# Editing a nanobody against redox-active disulfide protein 2

The starting design is a nanobody modelled against bacterial redox-active disulfide protein 2, which it meets with its three CDR loops and part of its framework. All structures and binding effects here come from computation, not experiment.

Target sequence: MEKIQVYGTGCASCEKLFNLARQAVQELGVDIEVEKIEDLNAMALAGVMRTPGLAFDGRVVLQGKLPTLSTLKNWIQQEHRC

Starting design: QVQLVESGGGLVQAGGSLRLSCAASGFTVSDAATHWYRQAPGKEREWVAAIFIGESGGHYADSVKGRFTISRDNAKNTVYLQMNSLKPEDTAVYYCNVVRRIGYYGRGSYWGQGTQVTVSA

Predicted starting complex, target first:
Amino acid sequence: MEKIQVYGTGCASCEKLFNLARQAVQELGVDIEVEKIEDLNAMALAGVMRTPGLAFDGRVVLQGKLPTLSTLKNWIQQEHRC
Amino acid sequence: QVQLVESGGGLVQAGGSLRLSCAASGFTVSDAATHWYRQAPGKEREWVAAIFIGESGGHYADSVKGRFTISRDNAKNTVYLQMNSLKPEDTAVYYCNVVRRIGYYGRGSYWGQGTQVTVSA
Repeated sequence: MEKIQVYGTGCASCEKLFNLARQAVQELGVDIEVEKIEDLNAMALAGVMRTPGLAFDGRVVLQGKLPTLSTLKNWIQQEHRC
Repeated sequence: QVQLVESGGGLVQAGGSLRLSCAASGFTVSDAATHWYRQAPGKEREWVAAIFIGESGGHYADSVKGRFTISRDNAKNTVYLQMNSLKPEDTAVYYCNVVRRIGYYGRGSYWGQGTQVTVSA
């Protein structure tokens, strides 16, 4: 896995998810880019139906809620080991 | 089985108003994200507005912000685009696009046939 996308329009939950993703990547010490995507057309194309959205290499894995830091780190590790 | 039918387009003078409807069947509009797009002759399709699952308010392109309002009527299973203070540059075919869940993991994107809006000077 090379990139994590955080889809959102600047809402409080969107900023929280972005910060959680950056913190998880930093704590795991992995070389993964965390992108913030605010383009609504890009959200439609990605299949985002609720904000915030979280994607691993463009594959949406969560939307409309926030994971815990621990859960997010576990998901990143599972994807990285593949 | 999923169908989207746009209506409400027509010819209107600049400064006028129109309300577009996107009537859905085969799914519930409150369980989907709905976008409005438009395409003028010789131009690429342009995103206009969106309403996401669980939202009471919409998101808008800068070119229409303050003039257009997207809304959802769950009883009629319909999404509306209220267009006020219309300008000739709003002339286009308007499309609704729905992004919905299919099954456990799938997502589908569906388009209506479009409705023509013509704004005369």

Numbering runs sequentially along each chain rather than by an antibody scheme. Residues are the binder's unless marked as the target's.

A33, F52, I53, V99 and R107 gather around target M49, a loop residue whose backbone hydrogen-bonds to that of I53. Along a target helix, W47, F52 and H59 rest on target L40, Y37 hydrogen-bonds to target N41, and H35 and V99 meet target A44. Each step edits the working design, the best found so far.

## Step 1

Problem: R107 in CDR3 hydrogen-bonds to the backbone of target G47 and lies against target G47, M49 and V60. What does R107Q do?

Solution: The modelled interface improves, and R107Q is kept. Glutamine retains only the packing against target G47, so the contacts do not explain the gain.

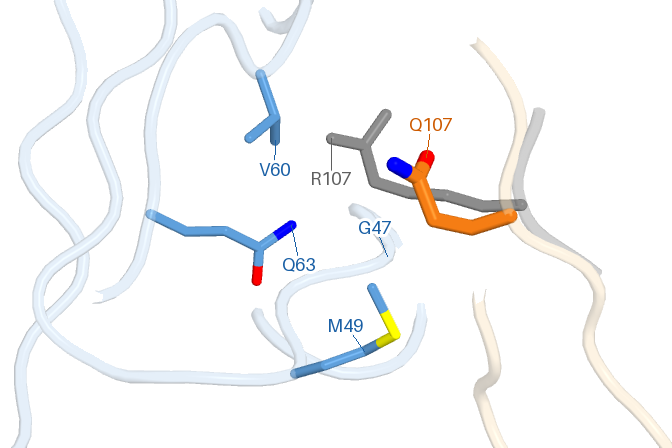
R107Q beside target G47, M49, V60 and Q63, with the old side chain gray, the new one orange and target residues blue. These views use one predicted model apiece and draw its polar contacts as dashes; the text counts only contacts that most of the models share.

## Step 2

Problem: R101 in CDR3 rests on target M49. How does R101I fare?

Solution: It scores far below the working design and is dropped. The binder can no longer be placed reliably. Isoleucine branches close to the backbone, which may disturb the shape of CDR3.

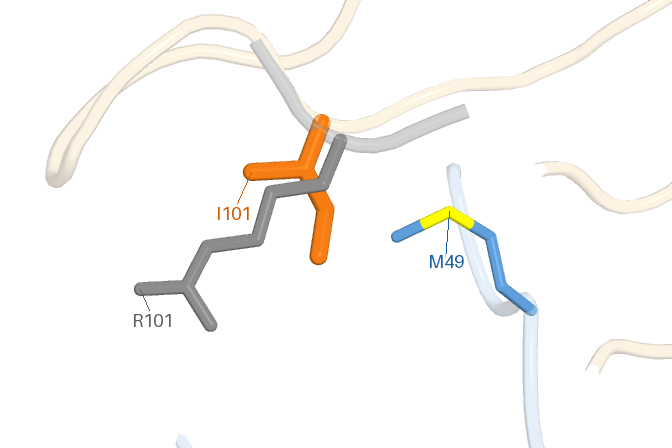
R101I beside target M49.

## Step 3

Problem: In CDR3, N97 grazes target A44, while R101 leans on target M49. What follows from N97M/R101Q?

Solution: The pair scores above the working design and is carried forward. M97 still only brushes target A44, and Q101 sits against target M49. Glutamine may suit position 101 because, like arginine, it is flexible and polar-tipped, but neither edit can be credited alone.

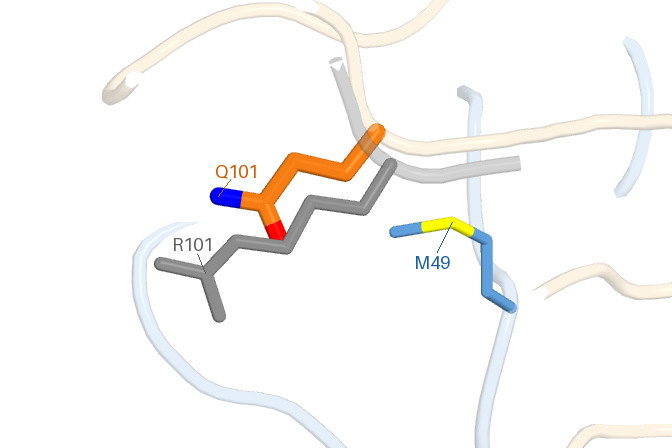
R101Q beside target M49.

## Step 4

Problem: H35 in CDR1 meets target A44, and F52 in CDR2 covers target L40, M43, M49 and T51. What happens with H35M/F52I?

Solution: The modelled interface deteriorates, so neither edit stays. M35 still meets target A44 and A50 gains target L40, but I52 holds only target T51. Lost hydrophobic packing may contribute, as may the removal of histidine.

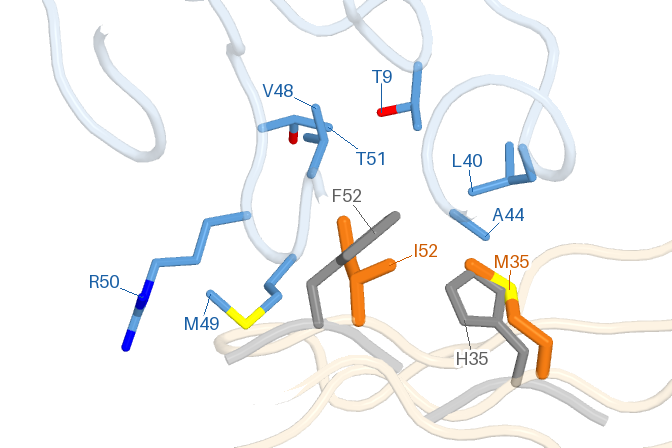
H35M/F52I among target L40, A44, M49 and T51.

## Step 5

Problem: F52 touches target L40, M43, M49 and T51. What is the effect of F52W?

Solution: The variant scores far below the working design and is set aside. W52 keeps target L40, M43 and M49 but loses target T51, while H59 parts from target T9. The larger ring probably crowds this patch.

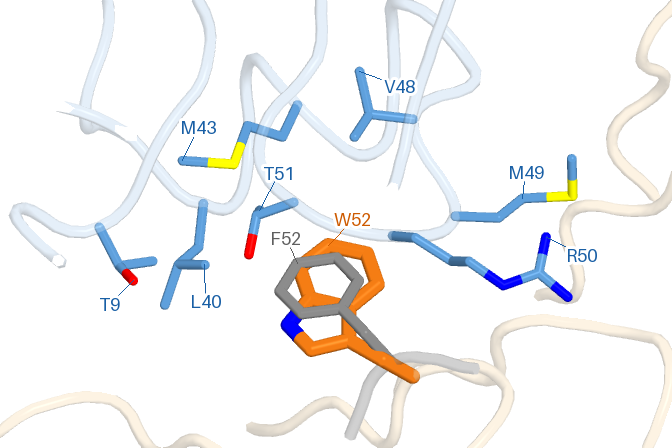
F52W among target T9, L40, M43, M49 and T51.

## Step 6

Problem: F52L replaces the same ring, lying on target L40, M43, M49 and T51, with leucine. How does it compare?

Solution: The modelled interface improves, and F52L joins the working design. L52 contacts just target L40 and M49. Leucine may fit more comfortably between these nonpolar side chains, suggesting that shape matters more than reach.

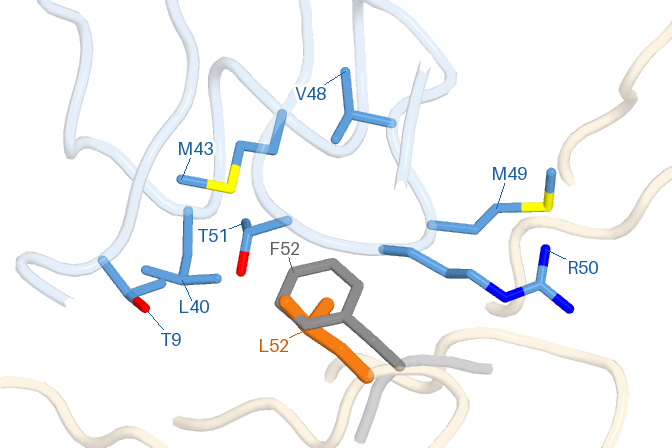
F52L among target L40, M43, M49 and T51.

## Step 7

Problem: V99 in CDR3 sits against target A44, G47 and M49. What does V99W bring?

Solution: It scores about level, and V99 stays. W99 keeps those contacts and hydrogen-bonds to the backbone of target A44, while Q107 gains hydrogen bonds to target Q63 and the target G47 backbone. Such bonds may only repay the cost of taking polar groups out of water.

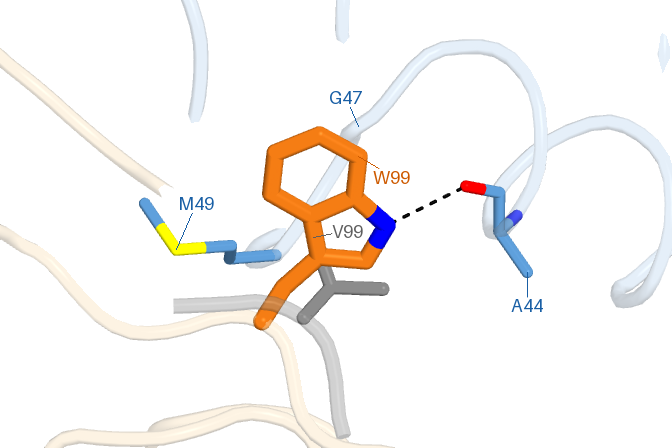
V99W beside target A44, G47 and M49.

## Step 8

Problem: H35 rests on target A44. How does the design respond to H35W?

Solution: The modelled interface is about as good as before, so H35 remains. W35 lies against target M43 and A44 and hydrogen-bonds to the backbone of target L40. There seems to be room for a larger ring, but no clear reward.

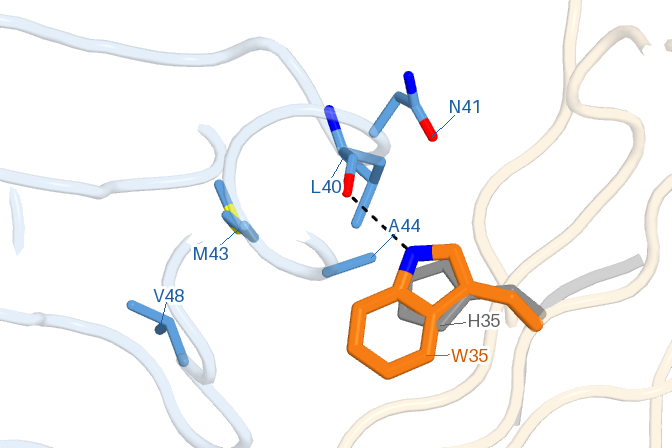
H35W beside target L40, M43 and A44.

## Step 9

Problem: L52 contacts target L40 and M49. What comes of L52Y?

Solution: The modelled interface deteriorates sharply, and leucine stays. Y52 additionally reaches target M43, R50 and T51, yet its rigid ring and polar hydroxyl may be costly to fit against this largely nonpolar patch.

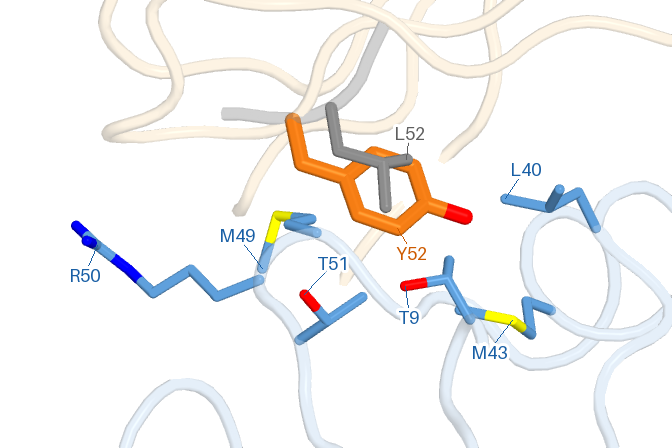
L52Y among target L40, M43, M49, R50 and T51.

## Step 10

Problem: L52 meets target L40 and M49. Its neighbor I53 lies along target M49 and R50 and makes the backbone hydrogen bond. What does L52G/I53F do?

Solution: The pair scores far below the working design and is discarded. No dependable binding arrangement emerges. Glycine removes leucine's packing and may loosen CDR2, while phenylalanine adds bulk, and either could be responsible.

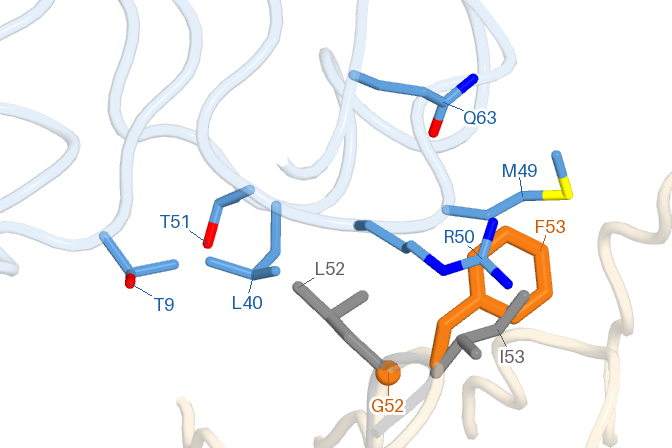
L52G/I53F laid onto the earlier design's pose, near target L40, M49 and R50.

## Step 11

Problem: V99 touches target A44, G47 and M49. Where does V99L land?

Solution: It roughly ties with the working design, which is retained. L99 touches the same residues, so its extra carbon apparently adds little.

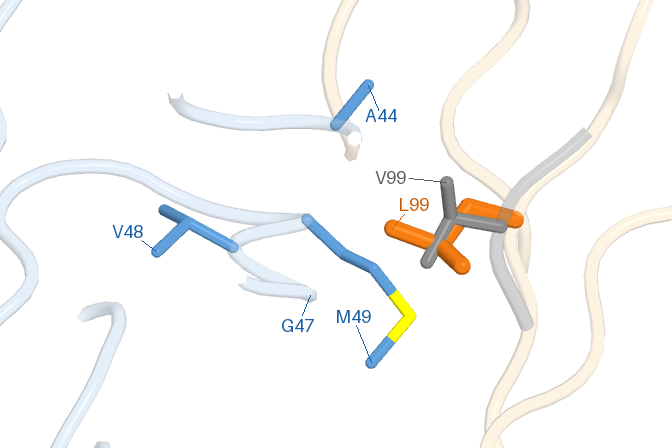
V99L beside target A44, G47 and M49.

## Step 12

Problem: I53 bonds to the target M49 backbone and rests on target M49 and R50, while R100 in CDR3 skims target M49. What about I53A/R100H?

Solution: The result is essentially unchanged, and neither edit is adopted. A53 and H100 preserve those contacts, and D31 gains a salt bridge to target R50. A backbone hydrogen bond needs no large side chain, which may explain why alanine is tolerated here.

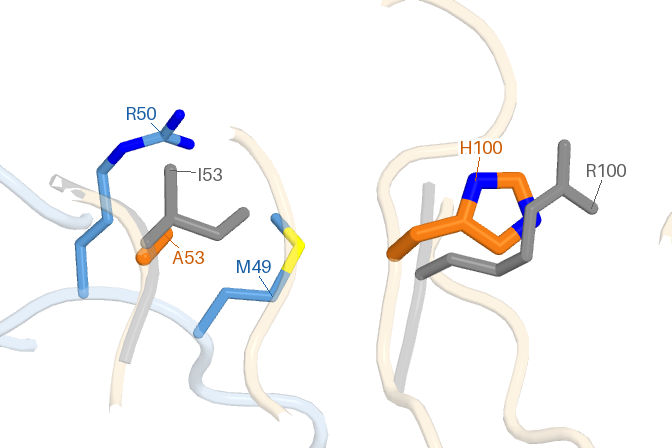
I53A/R100H beside target M49 and R50.

## Step 13

Problem: H35 contacts target A44, and A50 in CDR2 contacts target L40. How does H35Q/A50Y turn out?

Solution: It scores far below the working design and is dropped. The model finds no convincing placement for the binder. Tyrosine may be too large for alanine's space, though its effect cannot be separated from that of H35Q.

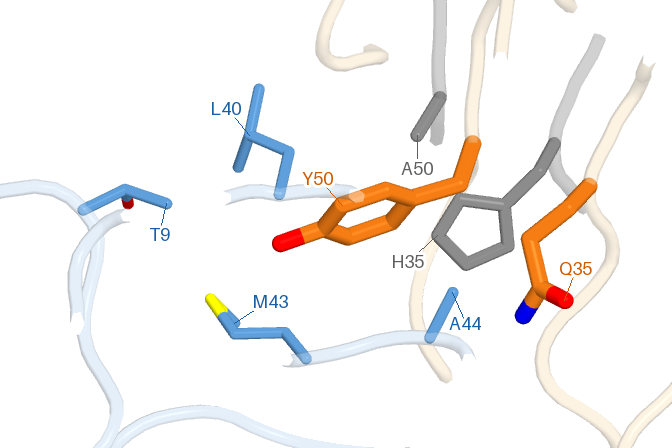
H35Q/A50Y near target T9, L40, M43 and A44.

## Step 14

Problem: L52 presses on target L40 and M49, and M97 brushes target A44. What results from L52T/M97L?

Solution: The modelled interface deteriorates, and the pair is not kept. T52 only grazes target L40 and M49, while L97 stays at the fringe of target A44. The shorter, more polar threonine is a plausible cause, but it is not tested alone.

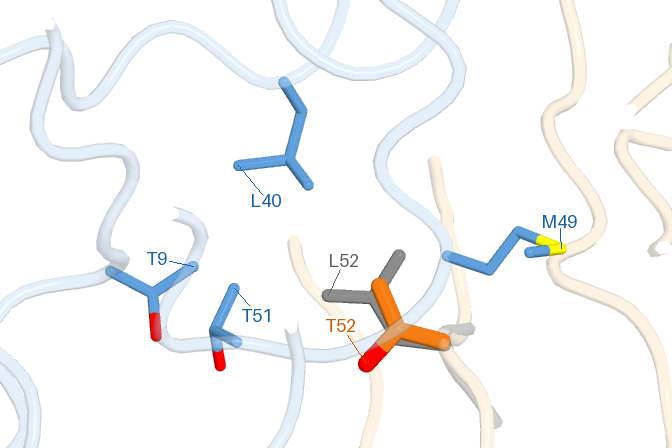
L52T among target T9, L40, M49 and T51.

## Step 15

Problem: V99 lies against target A44, G47 and M49. What does the polar edit V99N change?

Solution: The variant scores on a par with the working design, which keeps valine. N99 retains only target M49, while M97 settles against target A44, perhaps making up the difference.

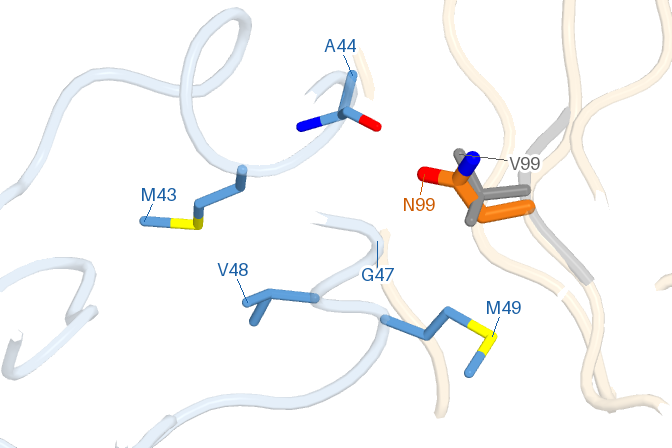
V99N beside target A44, G47 and M49.

## Step 16

Problem: H35 sits on target A44, and R100 lightly touches target M49. How does H35L/R100T perform?

Solution: It scores below the working design and is set aside. L35 and T100 make much the same contacts as their predecessors, leaving the decline unexplained.

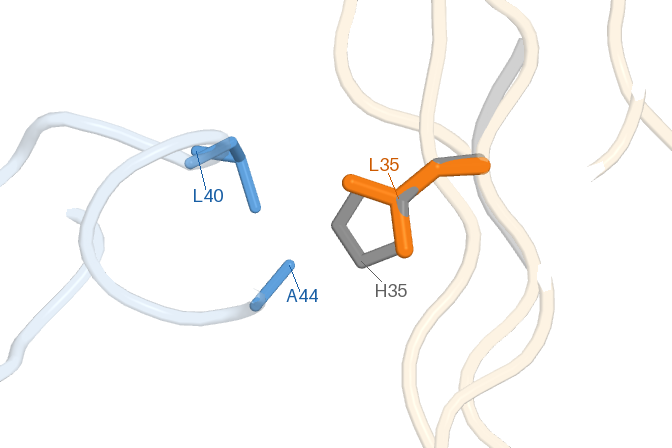
H35L beside target L40 and A44.

## Step 17

Problem: H35 meets target A44. What does H35M do by itself?

Solution: The modelled interface deteriorates, so histidine stays. M35 still reaches target A44. Since tryptophan is tolerated, this site may prefer a flat ring able to hydrogen-bond. The result also means the decline in step 4 cannot simply be assigned to F52I.

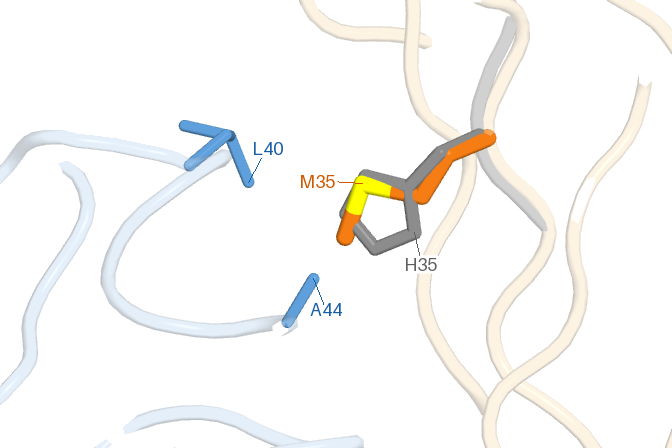
H35M beside target L40 and A44.

## The resulting design

The best design carries F52L/N97M/R101Q/R107Q, from steps 1, 3 and 6. It scores far above the start, and its interface is predicted with moderate confidence.

Final design: QVQLVESGGGLVQAGGSLRLSCAASGFTVSDAATHWYRQAPGKEREWVAAILIGESGGHYADSVKGRFTISRDNAKNTVYLQMNSLKPEDTAVYYCMVVRQIGYYGQGSYWGQGTQVTVSA

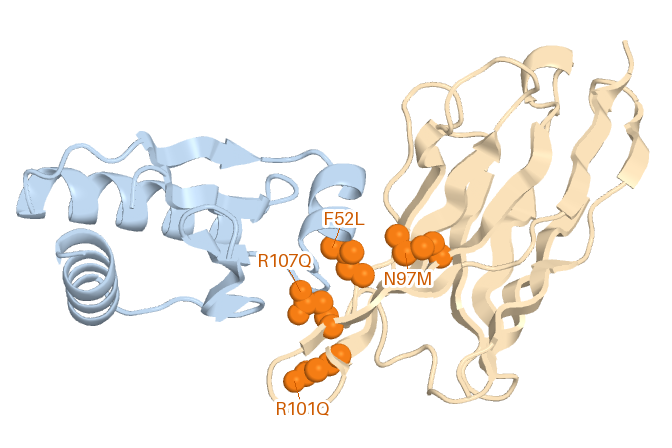
The final complex, with the target pale blue, the binder pale orange and side chains that differ from the start as orange spheres.

## What this target wants from a binder

The predictions favor close nonpolar packing around target L40 and M49. W47, A50 and H59 cover the former, A33, I53 and V99 cover the latter, and L52 bridges them. Hydrogen bonds from Y37 to target N41 and between the backbones of I53 and target M49 complete the modelled interface.

Leucine is the best residue tried at position 52. Tryptophan and tyrosine are strongly disfavored there, and paired edits placing isoleucine, threonine or glycine there also fall behind. Position 35 favors histidine or tryptophan over methionine. In CDR3, the predictions prefer glutamine at 107 and the combination of M97 with Q101, whereas position 99 accepts varied sizes and polarities.

They argue against isoleucine at 101 and, less certainly, a bulky residue at 50. Extra contacts or hydrogen bonds alone do not reliably improve predicted binding to this target.